Target, a VRR-NUC domain containing protein: MIRERDIEAKVVALAKKAGWLSYKFVSPSQRGVPDRIFIRDGCVIFIEFKAPGKTPTPLQAATISKLRKADCTVHVCDSVESACNALWI

Starting nanobody binder, numbered sequentially like the target: QVQLVESGGALVQPGGSLRLSCAASGFTLNSVDSRWYRQAPGKEREWVAGMMAGGKGTSYEDSVKGRFTISRDDARNTVYLQMNSLKPEDTAVYYCNVLLYNNYWGQGTQVTVSS

Predicted complex (target, then binder):
Amino acid sequence: MIRERDIEAKVVALAKKAGWLSYKFVSPSQRGVPDRIFIRDGCVIFIEFKAPGKTPTPLQAATISKLRKADCTVHVCDSVESACNALWI
Amino acid sequence: QVQLVESGGALVQPGGSLRLSCAASGFTLNSVDSRWYRQAPGKEREWVAGMMAGGKGTSYEDSVKGRFTISRDDARNTVYLQMNSLKPEDTAVYYCNVLLYNNYWGQGTQVTVSS
């Protein structure tokens, strides 16, 4: 079965080829942050990766909502195709 | 009801300029990232330029950087691609694209740069 980590790994490789810096995004004191941050030319996109058909937990959804209210771009992606579309690939 | 309609494609000489337009309906362009892609005959569609929602940033494919400019007119709900110093390798069908709950594409506009 396709796992979240498999989708993330392929997307990171494609994003790097397309010129995006990519880092794991972690917050030691705040749970539910998106999995990765992607940066190109000052454009910043957060992506929360999920296995196909899965959605964020309530905690993740609340954190994503806070980031969006702070004017950040956050996508939830459950496929390589959706993540590549989010990253302009 | 989501629609994207590109226009402005034409035949131009190398070194010329064109401005492409993408009129959007059924949603507000400012609320999403806006992108331009192009596809030359026999090649895969490639990303050209992007603008983040709210105008927070723009980015360009390396071969067009400094020559192309993406912009948006919120009153007209239209995104533009200003193309300067055009080269024969810029010949392609140009598509505008947004990601809402689904990926939406216009039908494309043909740009031909002939030597």

All structures and binding effects here are model predictions, and none is an experimental finding.

## Round 1

R35->L/M52->Y/T58->W seems, in the model, to diminish affinity sharply. In the starting binder, R35 hydrogen-bonds to the backbone of target N85 and rests against target W88. Binder M52 lies against target C43, T73 and W88, while binder T58 grazes target D41 and C43. The variant has no reliable placement, so its contacts are unknown, though the added aromatic rings may crowd CDR2. The starting design remains the current lead.

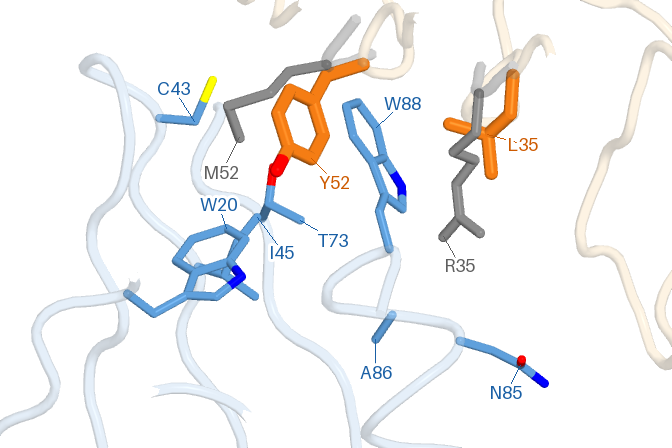
M52->Y and R35->L near target C43, T73, N85 and W88, with old side chains gray, new ones orange and target residues blue. In every panel, a dashed line is a polar contact in that particular model; the text goes by what most predictions agree on, which may be fewer bonds.

## Round 2

Binding is evaluated for T58->I/S59->N/L99->F, which is predicted to hurt it. Binder position 59 trades its hydrogen bond with target D41 for hydrogen bonds with target R40, while binder D62 loses its salt bridge to that arginine. In CDR3, F99 gives up the leucine's contact with target A86, and I58 stays as peripheral as the threonine. The losses plausibly outweigh the new bonds, and the substitutions are dropped.

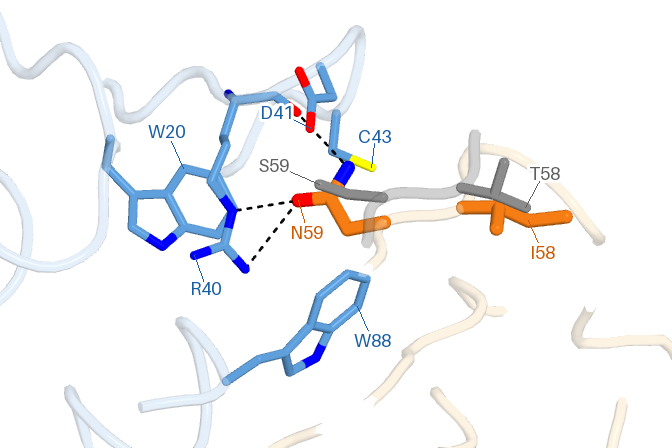
S59->N and T58->I beside target R40, D41, C43 and W88.

## Round 3

Following G54->K/Y101->E, the target is expected to be bound better than by the current lead. Binder G54 in CDR2 has no lasting contact, whereas K54 lies against target D71 and forms a salt bridge as binder K56 loses its own. Binder position 101 makes no steady contact either way. A lysine better placed for this acidic loop is a plausible explanation, but neither substitution is tested alone. Both enter the new lead.

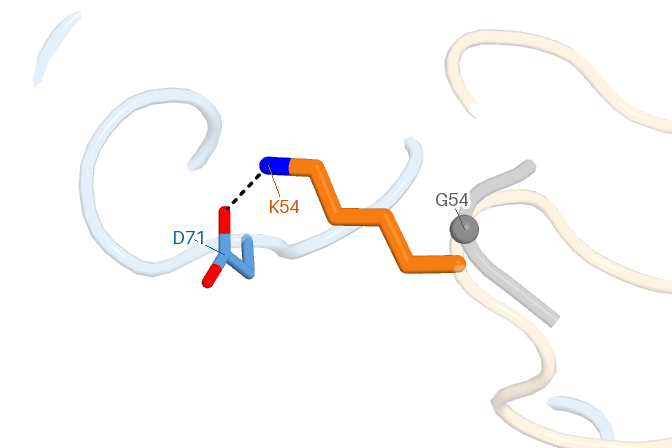
G54->K next to target D71.

## Round 4

D33->G/R35->E/S59->Q seems to reduce predicted affinity greatly. In the current lead, binder D33 in CDR1 rests on and hydrogen-bonds to target W88. Binder R35 also touches that ring and bonds to the target N85 backbone, and binder S59 bonds to target R40 and D41. The variant cannot be placed with confidence. Removing one side chain and reversing the charge of another may undo the surface that holds the tryptophan. The lead stands.

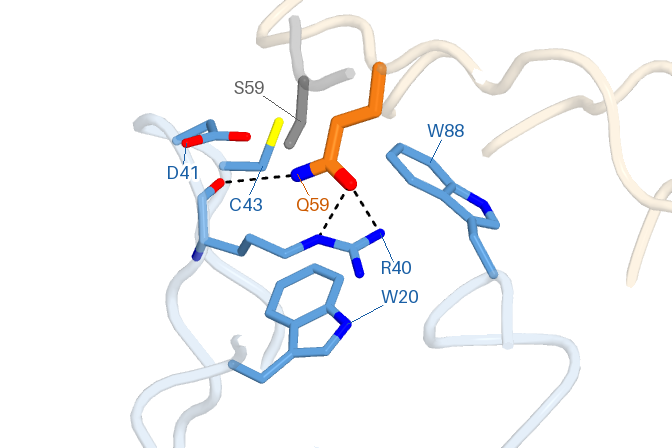
S59->Q near target R40, D41, C43 and W88.

## Round 5

Binding is modelled for D33->S/K56->Y/T58->S, which hurts it badly. Serine shortens and neutralizes binder D33 beside target W88. Tyrosine replaces binder K56, which hydrogen-bonds to the backbone of target D71, and binder position 58 loses a methyl group at the interface edge. No dependable complex emerges, so the damage cannot be traced to one position, and nothing is kept.

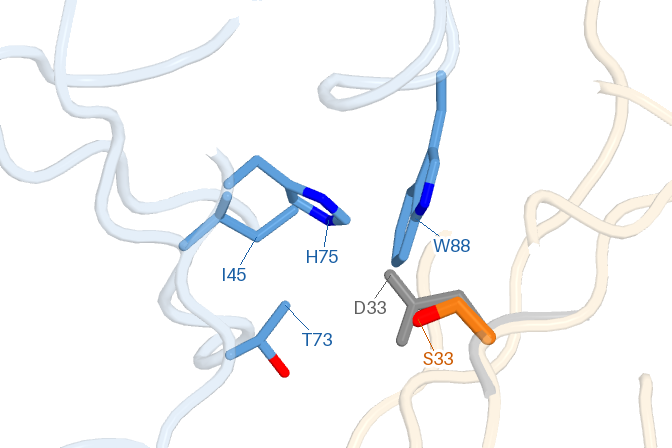
D33->S overlaid on the earlier design's pose, near target I45, T73, H75 and W88.

## Round 6

Following R35->M/A53->K, the target is predicted to be bound about as well as by the current lead. Binder M35 still covers target W88 but lacks the arginine's bond to the target N85 backbone. Unlike the alanine, binder K53 reaches target D71 and C72, hydrogen-bonding to the C72 backbone.

Binder D33 gains a bond to target T73, and binder N103 settles against target N85. However, binder S59 and D62 lose their polar links to target R40, and S59 leaves target W88. Gains and losses appear to cancel, and the lead is unchanged.

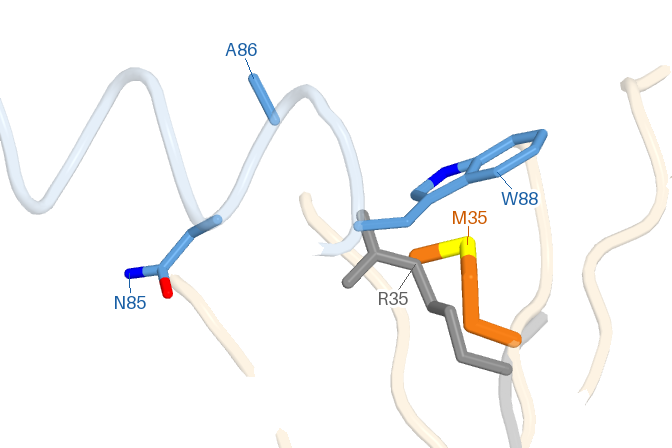
R35->M beside target N85, A86 and W88.

## Round 7

G50->E/S59->N/L99->P seems to weaken computed affinity severely. Binder G50 in CDR2 just brushes target W88, so glutamate may force bulk and charge against the ring. Asparagine alters the binder residue that bonds to target R40 and D41. Proline replaces the leucine resting on target A86 and could distort CDR3. These remain inferences, since the variant finds no convincing pose, and it is set aside.

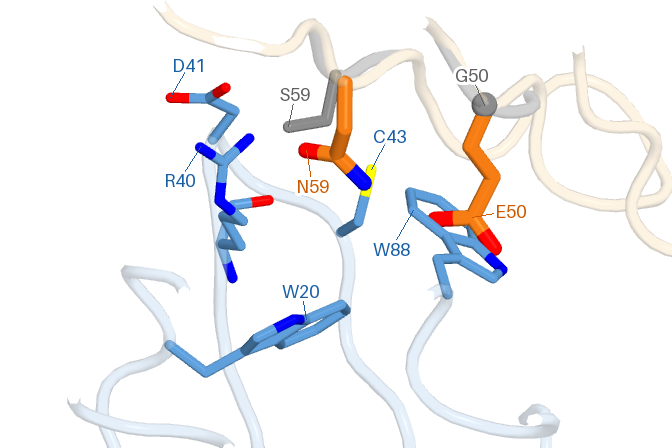
S59->N and G50->E overlaid on the earlier design's pose, near target R40, D41 and W88.

## Round 8

Binding is computed for D33->Y/R35->S/G50->L, which harms it greatly. All of these binder positions border target W88. Positions 33 and 50 grow, while position 35 loses the long side chain that lies along the ring. The model cannot settle on a complex, perhaps because the space for the tryptophan is reshaped too far. The current lead stays.

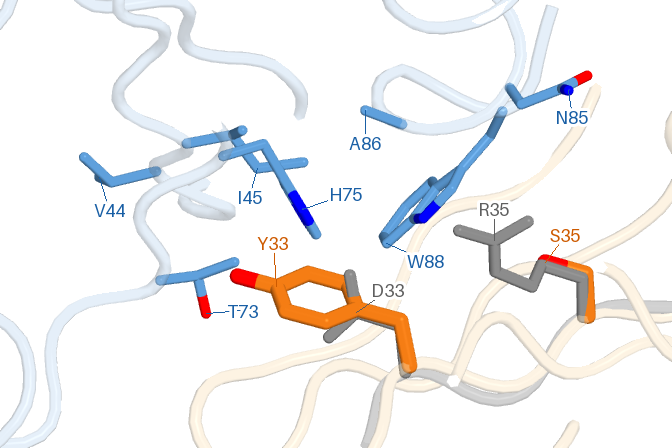
D33->Y and R35->S overlaid on the earlier design's pose, near target T73, H75, N85 and W88.

## Round 9

Following S31->K/A53->K/K54->R, the target is expected to be bound about as well as by the current lead. Binder K53 again adds contact with target D71 and a bond to the target C72 backbone, and binder D33 engages target T73. Binder R54 keeps the lysine's salt bridge with target D71, as suits another long cationic side chain. Binder position 31 stays off the target. The contacts do not explain the lack of gain, and the lead is retained.

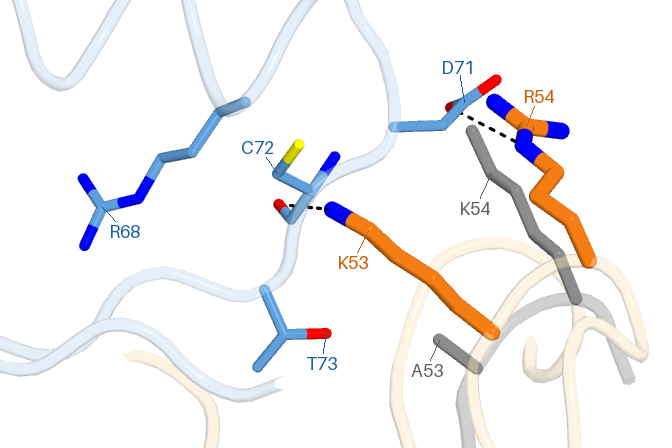
A53->K and K54->R near target R68, D71, C72 and T73.

## Round 10

N30->D/A53->K/K54->R seems to leave predicted affinity intact. Binder K53, R54 and D33 repeat their round 9 contacts with target D71, C72 and T73. Binder position 30 has no steady partner as asparagine or aspartate. Similar results with opposite added charges suggest that this part of CDR1 matters little to the interface. The current lead is kept.

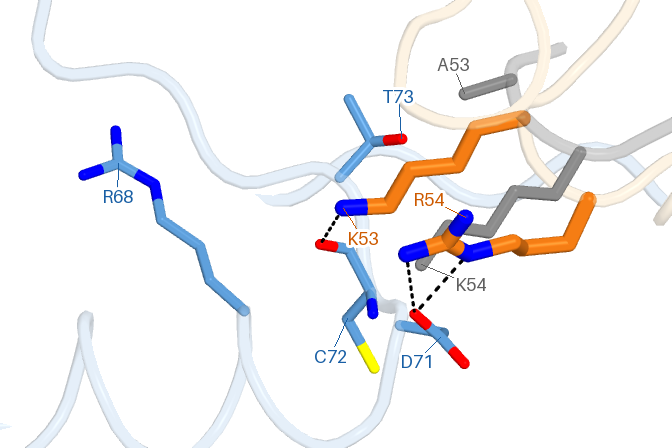
A53->K and K54->R alongside target D71, C72 and T73.

## Round 11

Binding is evaluated for G50->R/L99->I/N103->S, which is predicted to hurt it severely. Arginine puts a long charged chain where binder G50 skirts target W88. In CDR3, isoleucine moves the branch point of the side chain resting on target A86, and serine shortens a residue that only grazes target N85. With no trustworthy pose, crowding at binder position 50 is only a suspicion. None of these substitutions carries forward.

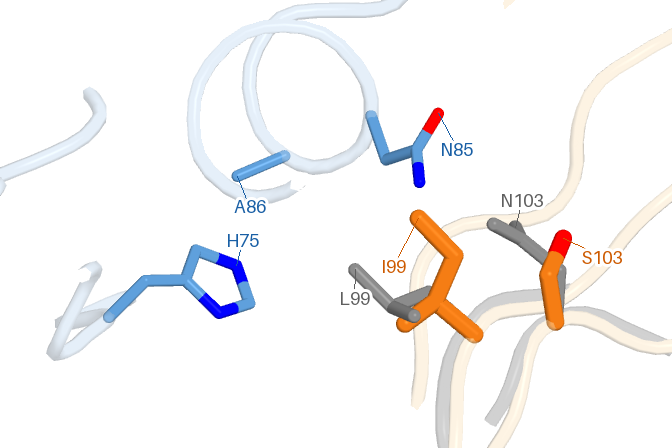
L99->I and N103->S overlaid on the earlier design's pose, near target H75, N85 and A86.

## Round 12

Following D33->F/G50->L/T58->L, the target is predicted to be bound far worse than by the current lead. Phenylalanine cannot make binder D33's hydrogen bond to target W88. The leucines add bulk where the binder lightly touches target W88, D41 and C43. The variant has no well-defined placement and is dropped. Hydrophobic side chains can suit a tryptophan, but these may simply lack room.

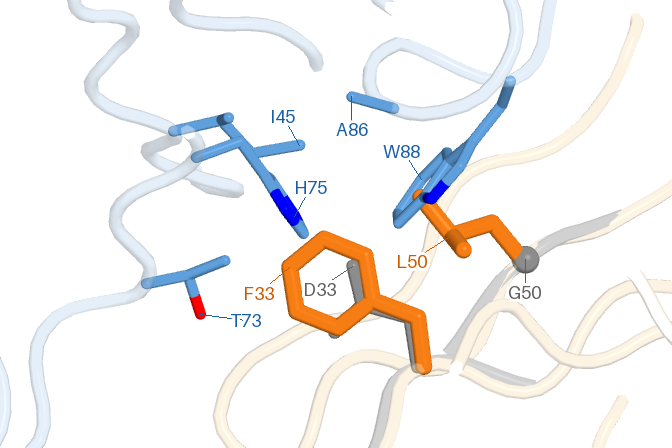
D33->F and G50->L overlaid on the earlier design's pose, near target I45, T73 and W88.

## Round 13

S34->T/R35->M seems to diminish modelled affinity. Binder M35 again keeps target W88 but loses the bond to the target N85 backbone, and binder position 34 has no lasting target contact before or after. Binder D33 also stops resting on target W88, and binder M52 leaves target I45. No new contact offsets these losses, which may explain the decline. The lead does not change.

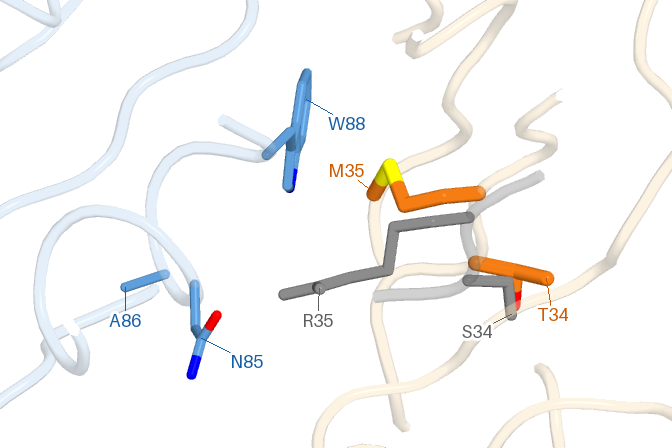
R35->M and S34->T near target N85, A86 and W88.

## Round 14

Binding is modelled for D33->H/L99->I, which hurts it greatly. Histidine replaces the small carboxylate bonded to target W88 with a ring, and isoleucine reshapes the side chain against target A86. No credible complex results, so the lead stands. Every replacement of binder D33 has fared this way, suggesting that its size and charge both matter, although each came with other substitutions.

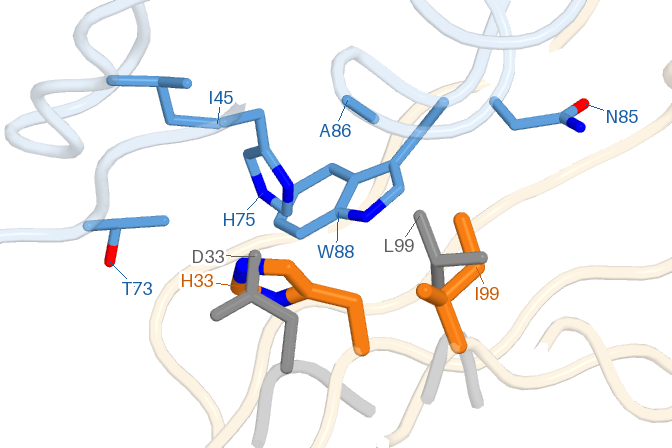
D33->H and L99->I near target T73, H75, A86 and W88.

## Round 15

Following S34->T/R35->M/A53->K, the target is expected to be bound better than by the current lead. Binder K53 lies against target D71 and C72 and bonds to the C72 backbone. Binder D33 shifts its contact from target W88 to T73, forming a hydrogen bond there. Binder M35 covers target W88, now joined by framework Y37. The bond to target N85 is lost, as are binder M52's contact with target I45 and binder S59's with target W88.

A53->K is the only difference from round 13, so it helps in this background, probably by securing the target's D71 to T73 stretch. S34->T is the only difference from round 6, so it also contributes. T34 makes no steady target contact and may act by positioning its neighbors. All three substitutions enter the new lead.

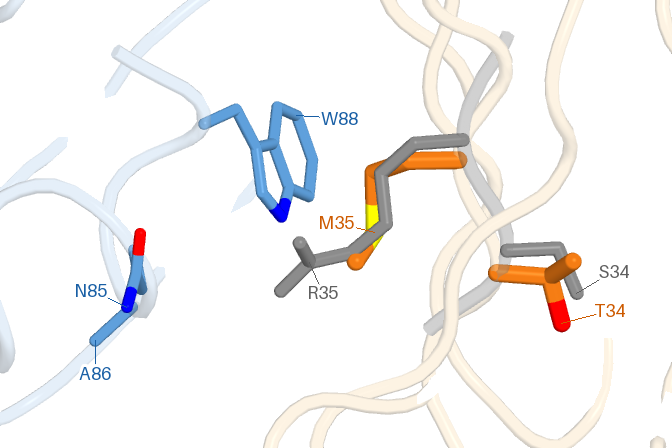
R35->M and S34->T shown with target N85, A86 and W88.

## Round 16

G50->W/M52->Y/K53->N seems to lower predicted affinity drastically. Large rings replace binder G50, at the edge of target W88, and flexible binder M52, which fits against target C43 and W88. Asparagine lacks the charge and reach of binder K53 at target D71 and C72. The variant gives no reliable pose, possibly through crowding of the tryptophan, and the lead is retained.

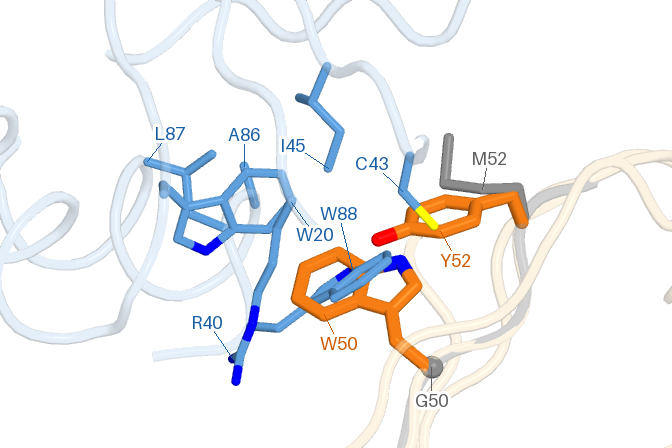
M52->Y and G50->W overlaid on the earlier design's pose, near target C43, I45 and W88.

## What the predictions favor

The best design is the round 15 lead, carrying S34->T/R35->M/A53->K/G54->K/Y101->E. It is predicted to bind far better than the start, with moderate confidence in the modelled interface.

Final sequence: QVQLVESGGALVQPGGSLRLSCAASGFTLNSVDTMWYRQAPGKEREWVAGMMKKGKGTSYEDSVKGRFTISRDDARNTVYLQMNSLKPEDTAVYYCNVLLENNYWGQGTQVTVSS

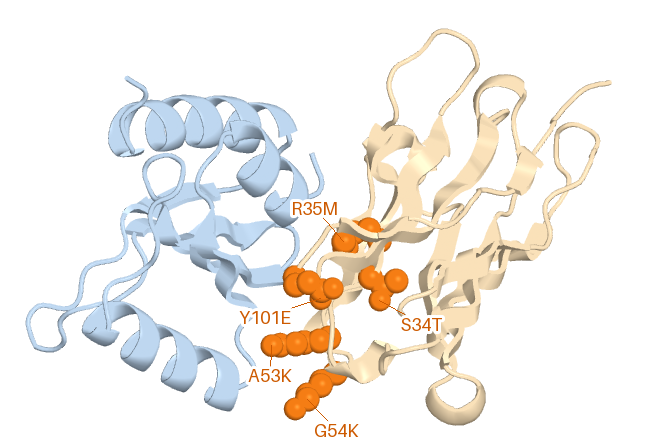
The final complex, with the target pale blue, the binder pale orange and side chains that differ from the start as orange spheres.

The predictions favor surrounding target W88 with flexible nonpolar side chains at binder M35 and M52 and framework aromatics at Y37 and W47, while position 50 stays glycine. Methionine at 35 is favored only together with T34 and K53.

Target D71 and C72 suit long positive side chains at binder 53 and 54, supported by K56, and target T73 pairs with the small carboxylate of binder D33. Target R40 and D41 call for complementary charges at binder D62 and K65, a small hydroxyl at S59 and a backbone bond from Y60. In CDR3, L99 covers target H75 and A86, and N103 meets target N85.

The predictions argue against replacing binder D33, adding any side chain at 50, placing tyrosine at 52, or changing T58, S59 or L99. These cautions come from combined substitutions, so the share of each position is uncertain.